A tryptophan in a surface loop is the most distinctive residue of this site on asparagine synthetase B from Bacteroidota. The binder is a nanobody, and both chains are numbered sequentially, without an antibody scheme. Every structure here is computed, and every judgment about binding is drawn from those models, never from measurement.

Target: MKTKALLLLMLVTFIGYGQKSPAETAEGTVDGVHITIDYGSPRVNGRTIYGNLVPYGKIWRAGANKNTTIKFDKEVSIEGKKIPAGKYGFFIIPNENGSWTAIFNKKNDGWGAYDYKESDDALRLDVEAHNTDENKEELMFKVTEDAIKFAWADKYLKLKLK

Starting nanobody: QVQLVESGGGLVQPGGSLRLSCAASGFTFSDYYMTWVRQAPGKGPEWIAVISDDGRTRRTDSTKGRFTISRDNAKNTLYLQMTSLKPEDTALYYCAKLGVVTHGIEYRGPGTQVTVSS

Predicted starting complex, target first:
């Protein structure tokens, strides 16, 4: 009698460090204003994001590697406040209480939050952070017909332009 | 497993030069910003310089242009070229891997000692 089944063990090597965060562009037009958002799109990759990887109460460039930028080709109103045409560094201050700060900074070519200075802010907005219906694995910006949307992990923001 | 191993430190006289190396393994080196930090006895850590994944650099003003960060992505190695060394440069120098999301330090090496003395 000859039957021995040799079970082949499949060795799975997981290297989760340093997952590449692709550069992305989101574009759209709202009331004739062309909006361009350039950002890095990190993945959640099984991590706890807000309150851990991204601390509450600290300025964050809302992306990966290079600073997130938002460009308006004309003056626009965001949450009822006007901002001139231009290209801005975009930052977020997450807050455990659910009222987050969205920041448009005149310095658009800095090194993450390292070069951030509040004196360079063109606009600061307090906005509600909403819970996503499902985990948003990829950080994503969208320009809709009336808003700029940001979503990552379990939170999203909506910045109304109308 | 992420590893960062610094080398090239030692005792040097004022005005001398040193080149520090940091050998990286256990991650895709070319995807990450890297930094050098030093810590002198009795002081907190001091950031020295940062280099992006594609080789752009920025450095602290406090070293007055005497230190230059560089990288060789093909060799998975980070460098710090130090010139015109002064006694106040005496410190433990370590390299660190920065996270892509916040650029916080994710891993750092054990460091290499630089001692500037007559």
């Amino acid at each position: 009698m000859k039957t021995k089944a040799l079970l082949l063990l499949m060795l799975v090597t997981f290297i989760g460090y340093g997952q590449k965060s692709p550069a992305e562009t989101a574009e759209g037009t709202v009331d004739g204003v062309h909006i361009t958002i350039d950002y890095g799109s990190p993945r959640v990759n099984g991590r706890t994001i807000y309150g851990n990887l991204v601390p509450y109460g600290k300025i964050w460039r809302a992306g990966a590697n290079k600073n997130t930028t938002i460009k308006f080709d004309k003056e626009v109103s965001i949450e009822g406040k006007k901002i001139p045409a231009g290209k801005y560094g975009f930052f977020i201050i997450p807050n455990e209480n659910g009222s987050w700060t969205a920041i448009f900074n005149k310095k658009n070519d800095g090194w993450g939050a390292y070069d951030y200075k509040e004196s360079d802010d063109a606009l600061r907005l307090d906005v509600e952070a909403h819970n996503t219906d499902e985990n948003k694995e990829e950080l994503m910006f969208k320009v809709t017909e009336d808003a700029i949307k940001f979503a990552w992990a379990d939170k999203y923001l909506k910045l109304k332009l109308k | 497993q992420v590893q960062l191993v610094e080398s090239g430190g030692g005792l040097v006289q004022p005005g001398g030069s040193l080149r520090l190396s940091c050998a990286a393994s256990g991650f895709t080196f070319s995807d990450y910003y890297m930094t050098w930090v030093r810590q002198a006895p009795g002081k907190g850590p001091e950031w020295i310089a940062v280099i992006s994944d594609d080789g752009r650099t920025r450095r602290t003003d406090s070293t007055k242009g005497r230190f230059t960060i560089s990288r060789d992505n093909a060799k998975n190695t980070l460098y710090l070229q130090m010139t015109s060394l002064k006694p106040e440069d005496t410190a433990l120098y370590y390299c660190a891997k920065l996270g892509v999301v916040t650029h916080g330090i994710e891993y750092r090496g054990p460091g290499t000692q630089v001692t500037v003395s007559s």

Each variant carries mutations in the binder and is compared with the template, the best design so far.

What follows from S to L at position 52 and V to E at position 101? In CDR2, S52 rests against target W111. In CDR3, V101 nestles among target P42, L53, W60 and W152.

Prediction: The variant ranks far lower and has no reliable pose. Burying a charge in a hydrophobic pocket is a likely cause, though the bulkier L52 may contribute.

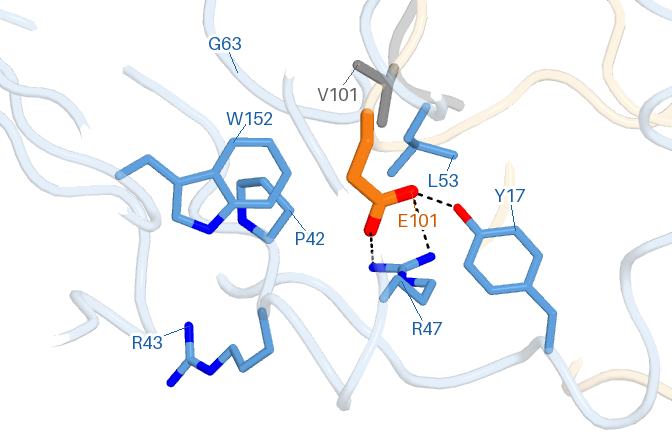
V to E at position 101 is shown with the old side chain gray, the new one orange and target residues, including P42, L53 and W152, blue. Throughout, dashed lines are the polar contacts of just the one model drawn; the text counts only contacts that most of the models share.

How does R to Y at position 58 fare? This CDR2 arginine lies against target W111 and forms a salt bridge with target D115.

Prediction: It ranks far lower, with no dependable placement on the target. This particular template may rely on the salt bridge.

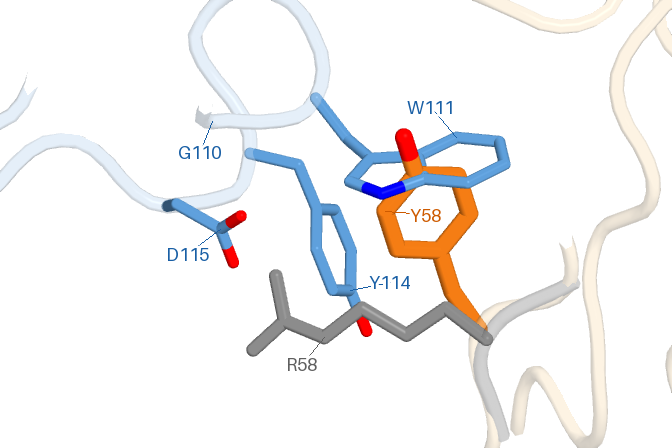
R to Y at position 58 is overlaid on the template's pose, beside target W111 and D115.

What about H to E at position 103, where the CDR3 histidine touches and hydrogen-bonds to target R61 and N65?

Prediction: A far lower rank results, and the pose is uncertain. Despite the nearby arginine, a carboxylate may be too costly to strip of water here.

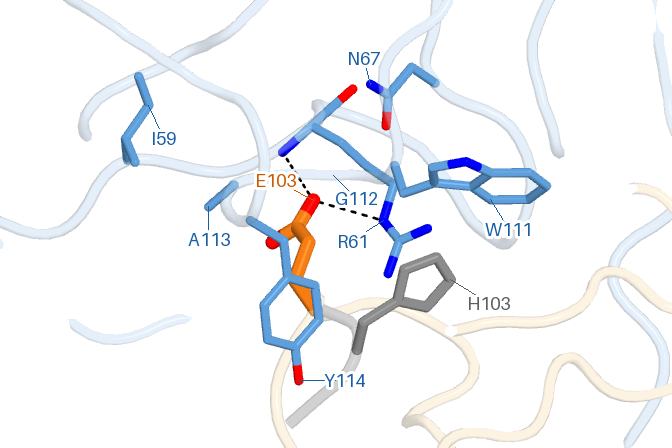
H to E at position 103 appears with target R61, W111 and Y114.

What does Y to N at position 33 do? The CDR1 tyrosine leans on target N65 and W111.

Prediction: This mutation ranks far lower. No convincing complex emerges, perhaps because asparagine cannot replace the ring's broad surface.

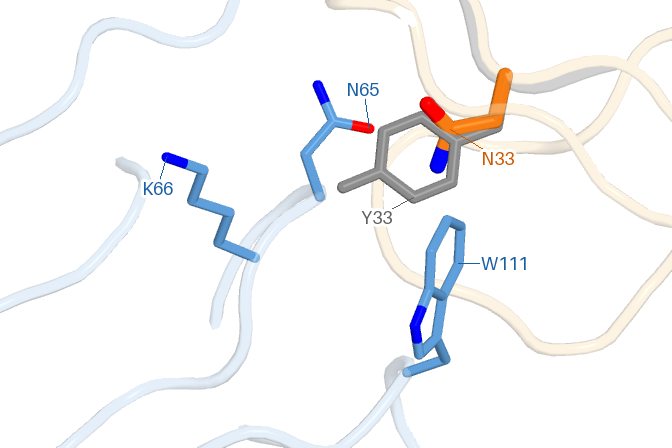
Y to N at position 33 is overlaid on the template's pose, near target N65, K66 and W111.

Where does V to Q at position 100 land? This CDR3 valine contacts target A64 and N65, and its backbone bonds to target R61 and N65.

Prediction: The variant ranks higher and becomes the template. Q100 keeps both backbone bonds and adds hydrogen bonds to target S21 and the backbone of target Q19. Its longer, polar side chain probably reaches partners that valine cannot.

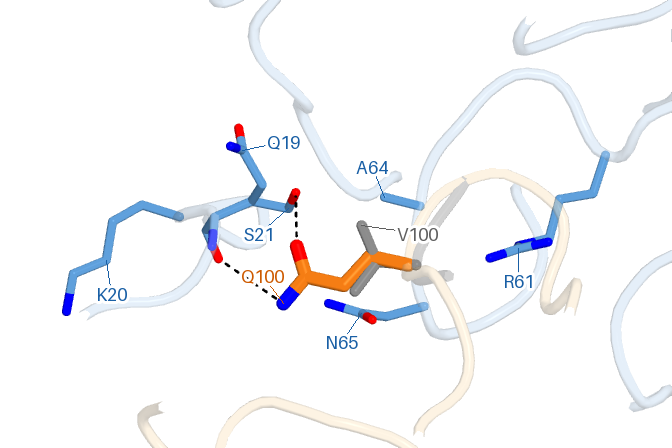
V to Q at position 100 is drawn with target Q19, S21, R61 and N65.

What comes of D to E at position 31 with I to L at position 51? D31 in CDR1 grazes target K20 and N65, while I51 in CDR2 brushes target W111.

Prediction: Together they rank lower. E31 meets target Q19, L51 has no lasting contact, and binder Q100 and H103 lose their hydrogen bonds to target R61. Either mutation might shift how CDR3 sits.

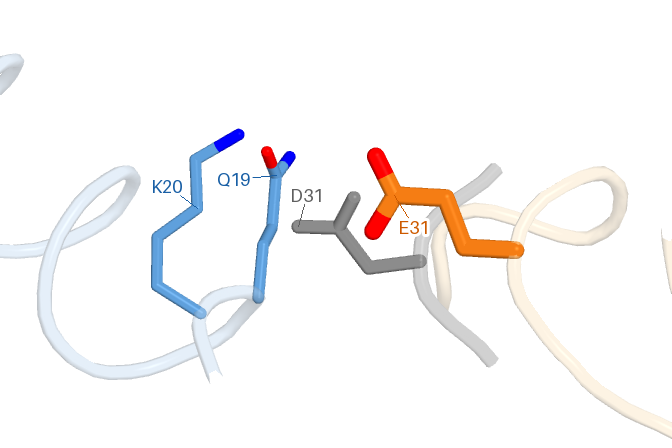
D to E at position 31 is shown beside target Q19 and K20.

How does F to P at position 27 compare? This CDR1 phenylalanine has no consistent contact with the target.

Prediction: It ranks far lower and lacks a trustworthy pose. Contacts do not explain this, but proline may distort the loop.

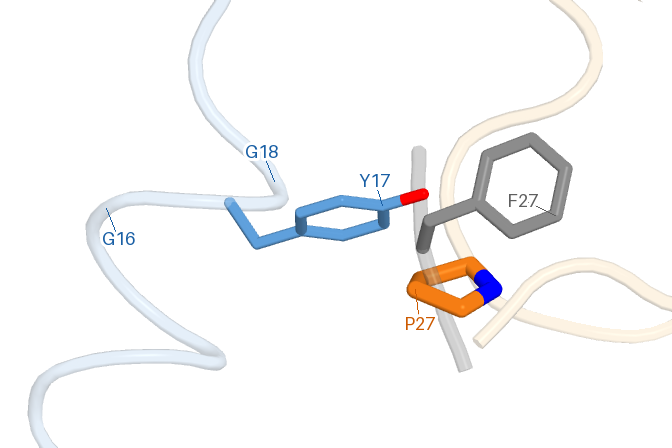
F to P at position 27 appears with target G16, Y17 and G18.

What happens with H to L at position 103? The histidine now touches and hydrogen-bonds to target R61, while its backbone bonds to target Y114.

Prediction: Leucine ranks higher and is carried forward. It keeps the R61 packing and the Y114 bond, and binder D31 settles against target K20. An uncharged side chain that fits seems to matter more than the lost hydrogen bond.

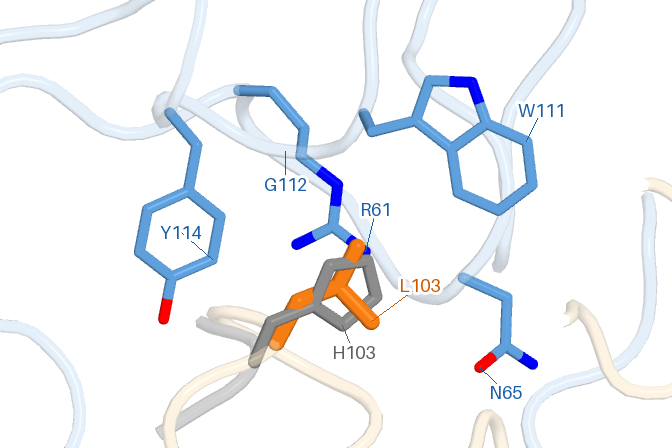
H to L at position 103 is drawn among target R61, W111 and Y114.

How does Y to N at position 33 fare on this template? Besides touching target N65 and W111, the tyrosine now bonds to the backbone of target K66.

Prediction: Again the rank is far lower. N33 retains only the W111 contact, suggesting that it is too short to span both target loops.

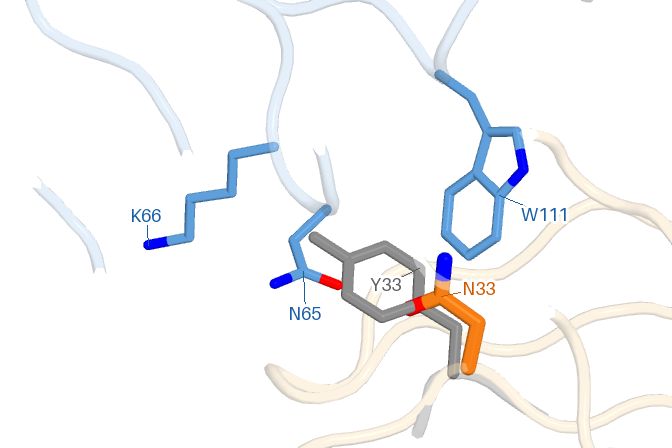
Y to N at position 33 is shown with target N65, K66 and W111.

What about Y to R at position 32, a CDR1 residue that only skims target Q19?

Prediction: This variant ranks lower. Arginine makes the same faint contact, so the interface offers no clear explanation.

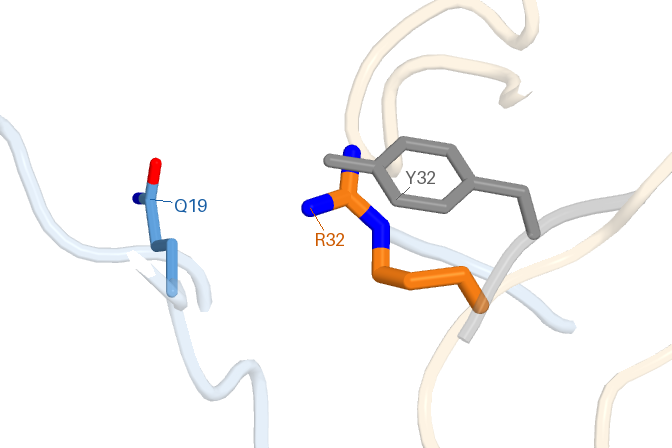
Y to R at position 32 appears beside target Q19.

Where does T to R at position 102 place? This CDR3 threonine lightly touches target L53, W60, R61 and Y114.

Prediction: It ranks lower than the template. R102 makes only glancing contacts with target N52, L53, P55 and R61, and its charge may be unwelcome near that arginine.

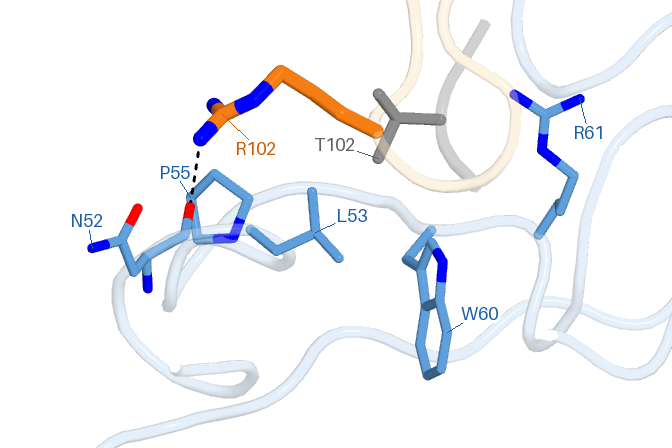
T to R at position 102 is drawn with target N52, L53, P55 and R61.

What results from Y to F at position 33 plus Q to E at position 100? Y33 bonds to the backbone of target K66, and Q100 to target S21 and the backbone of target Q19.

Prediction: The pair ranks far lower. F33 preserves the ring packing and E100 gains a salt bridge with target R47, but those hydrogen bonds vanish. Their loss probably outweighs the gain, though neither mutation is tested alone.

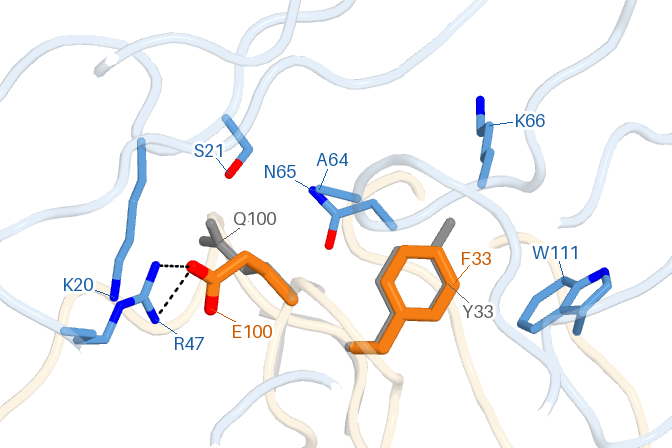
Y to F at position 33 and Q to E at position 100 appear with target S21, R47, N65 and K66.

How does S to A at position 52 combine with R to Y at position 58? Both old residues touch target W111, and R58 pairs with target D115.

Prediction: This combination ranks higher and becomes the template. A52 has no stable contact, while Y58 lies against target G110 and W111 and bonds to the backbones of target D109 and G110. Target W111 gains binder framework residue W47 as a neighbor and loses binder Y33 and R56. The backbone of binder T102 also bonds to target Y114. Since Y58 alone ranks far lower in the starting design, it may depend on A52, the intervening CDR3 mutations, or both.

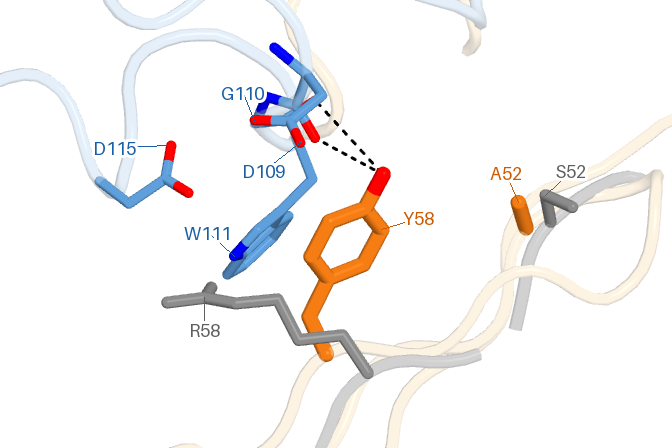
S to A at position 52 and R to Y at position 58 are shown with target D109, G110, W111 and D115.

What is the effect of D to Q at position 31 with Y to Q at position 33? D31 brushes target K20 and N65, while Y33 contacts target N65 and bonds to the backbone of target K66.

Prediction: The variant ranks far lower. Q31 makes only marginal contacts, and Q33 bonds to the backbone of target N65 instead. Binder Q100 and T102 lose their bonds to target Q19 and Y114, respectively. Earlier variants point toward the missing ring, although Q31 may share responsibility.

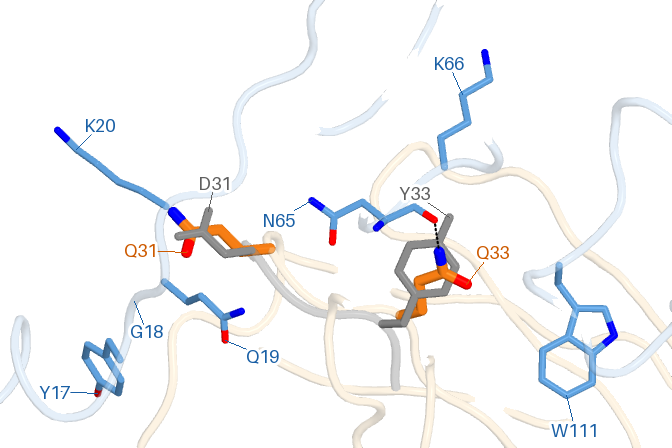
D to Q at position 31 and Y to Q at position 33 are drawn with target Q19, N65 and K66.

What do Y to M at position 58 and V to I at position 101 bring? Y58 bonds to the backbones of target D109 and G110, and V101 occupies the pocket lined by target W60 and W152.

Prediction: They rank far lower. I101 keeps valine's contacts, whereas M58 touches target W111, Y114 and D115 without tyrosine's hydrogen bonds, and binder W47 parts from target W111. Those losses are a plausible cause, but isoleucine could also crowd the pocket.

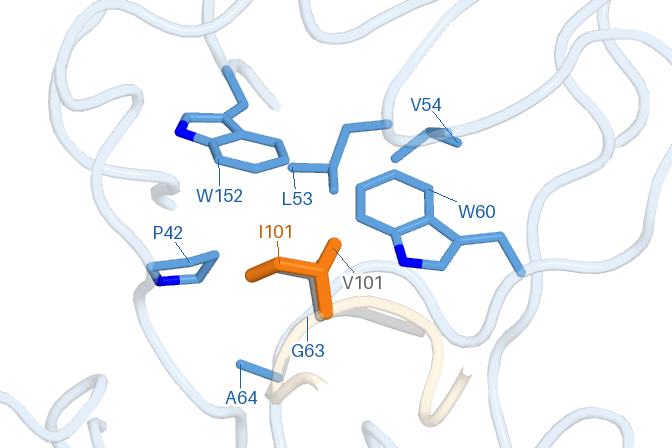
V to I at position 101 appears among target P42, L53, W60 and W152.

The best design carries A52, Y58, Q100 and L103. It ranks far higher than the start, and its interface is predicted with confidence.

Final nanobody: QVQLVESGGGLVQPGGSLRLSCAASGFTFSDYYMTWVRQAPGKGPEWIAVIADDGRTYRTDSTKGRFTISRDNAKNTLYLQMTSLKPEDTALYYCAKLGQVTLGIEYRGPGTQVTVSS

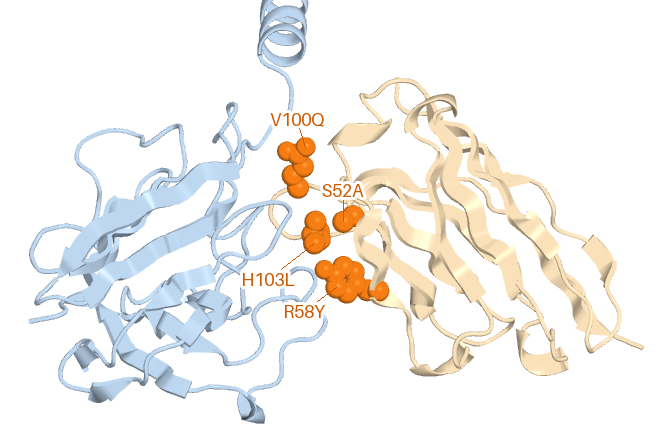
The final complex shows the target in pale blue and the binder in pale orange, with side chains that differ from the start as orange spheres.

The predictions favor a binder whose CDR3 sets a small hydrophobic V101 in the target's pocket, a neutral amide at position 100 beside target Q19 and S21, and leucine at position 103, with backbone bonds to target W60, R61, N65 and Y114. In CDR1, they favor tyrosine at position 33, offering its ring to target N65 and its hydroxyl to the backbone of target K66. Around target W111, they favor binder W47, V50, L103 and Y58, the last supported only alongside A52 and the revised CDR3.

They disfavor acidic residues at binder positions 100, 101 and 103, although only the last is tested alone. They also weigh against small polar replacements for Y33, arginine at position 32 or 102, and proline at position 27.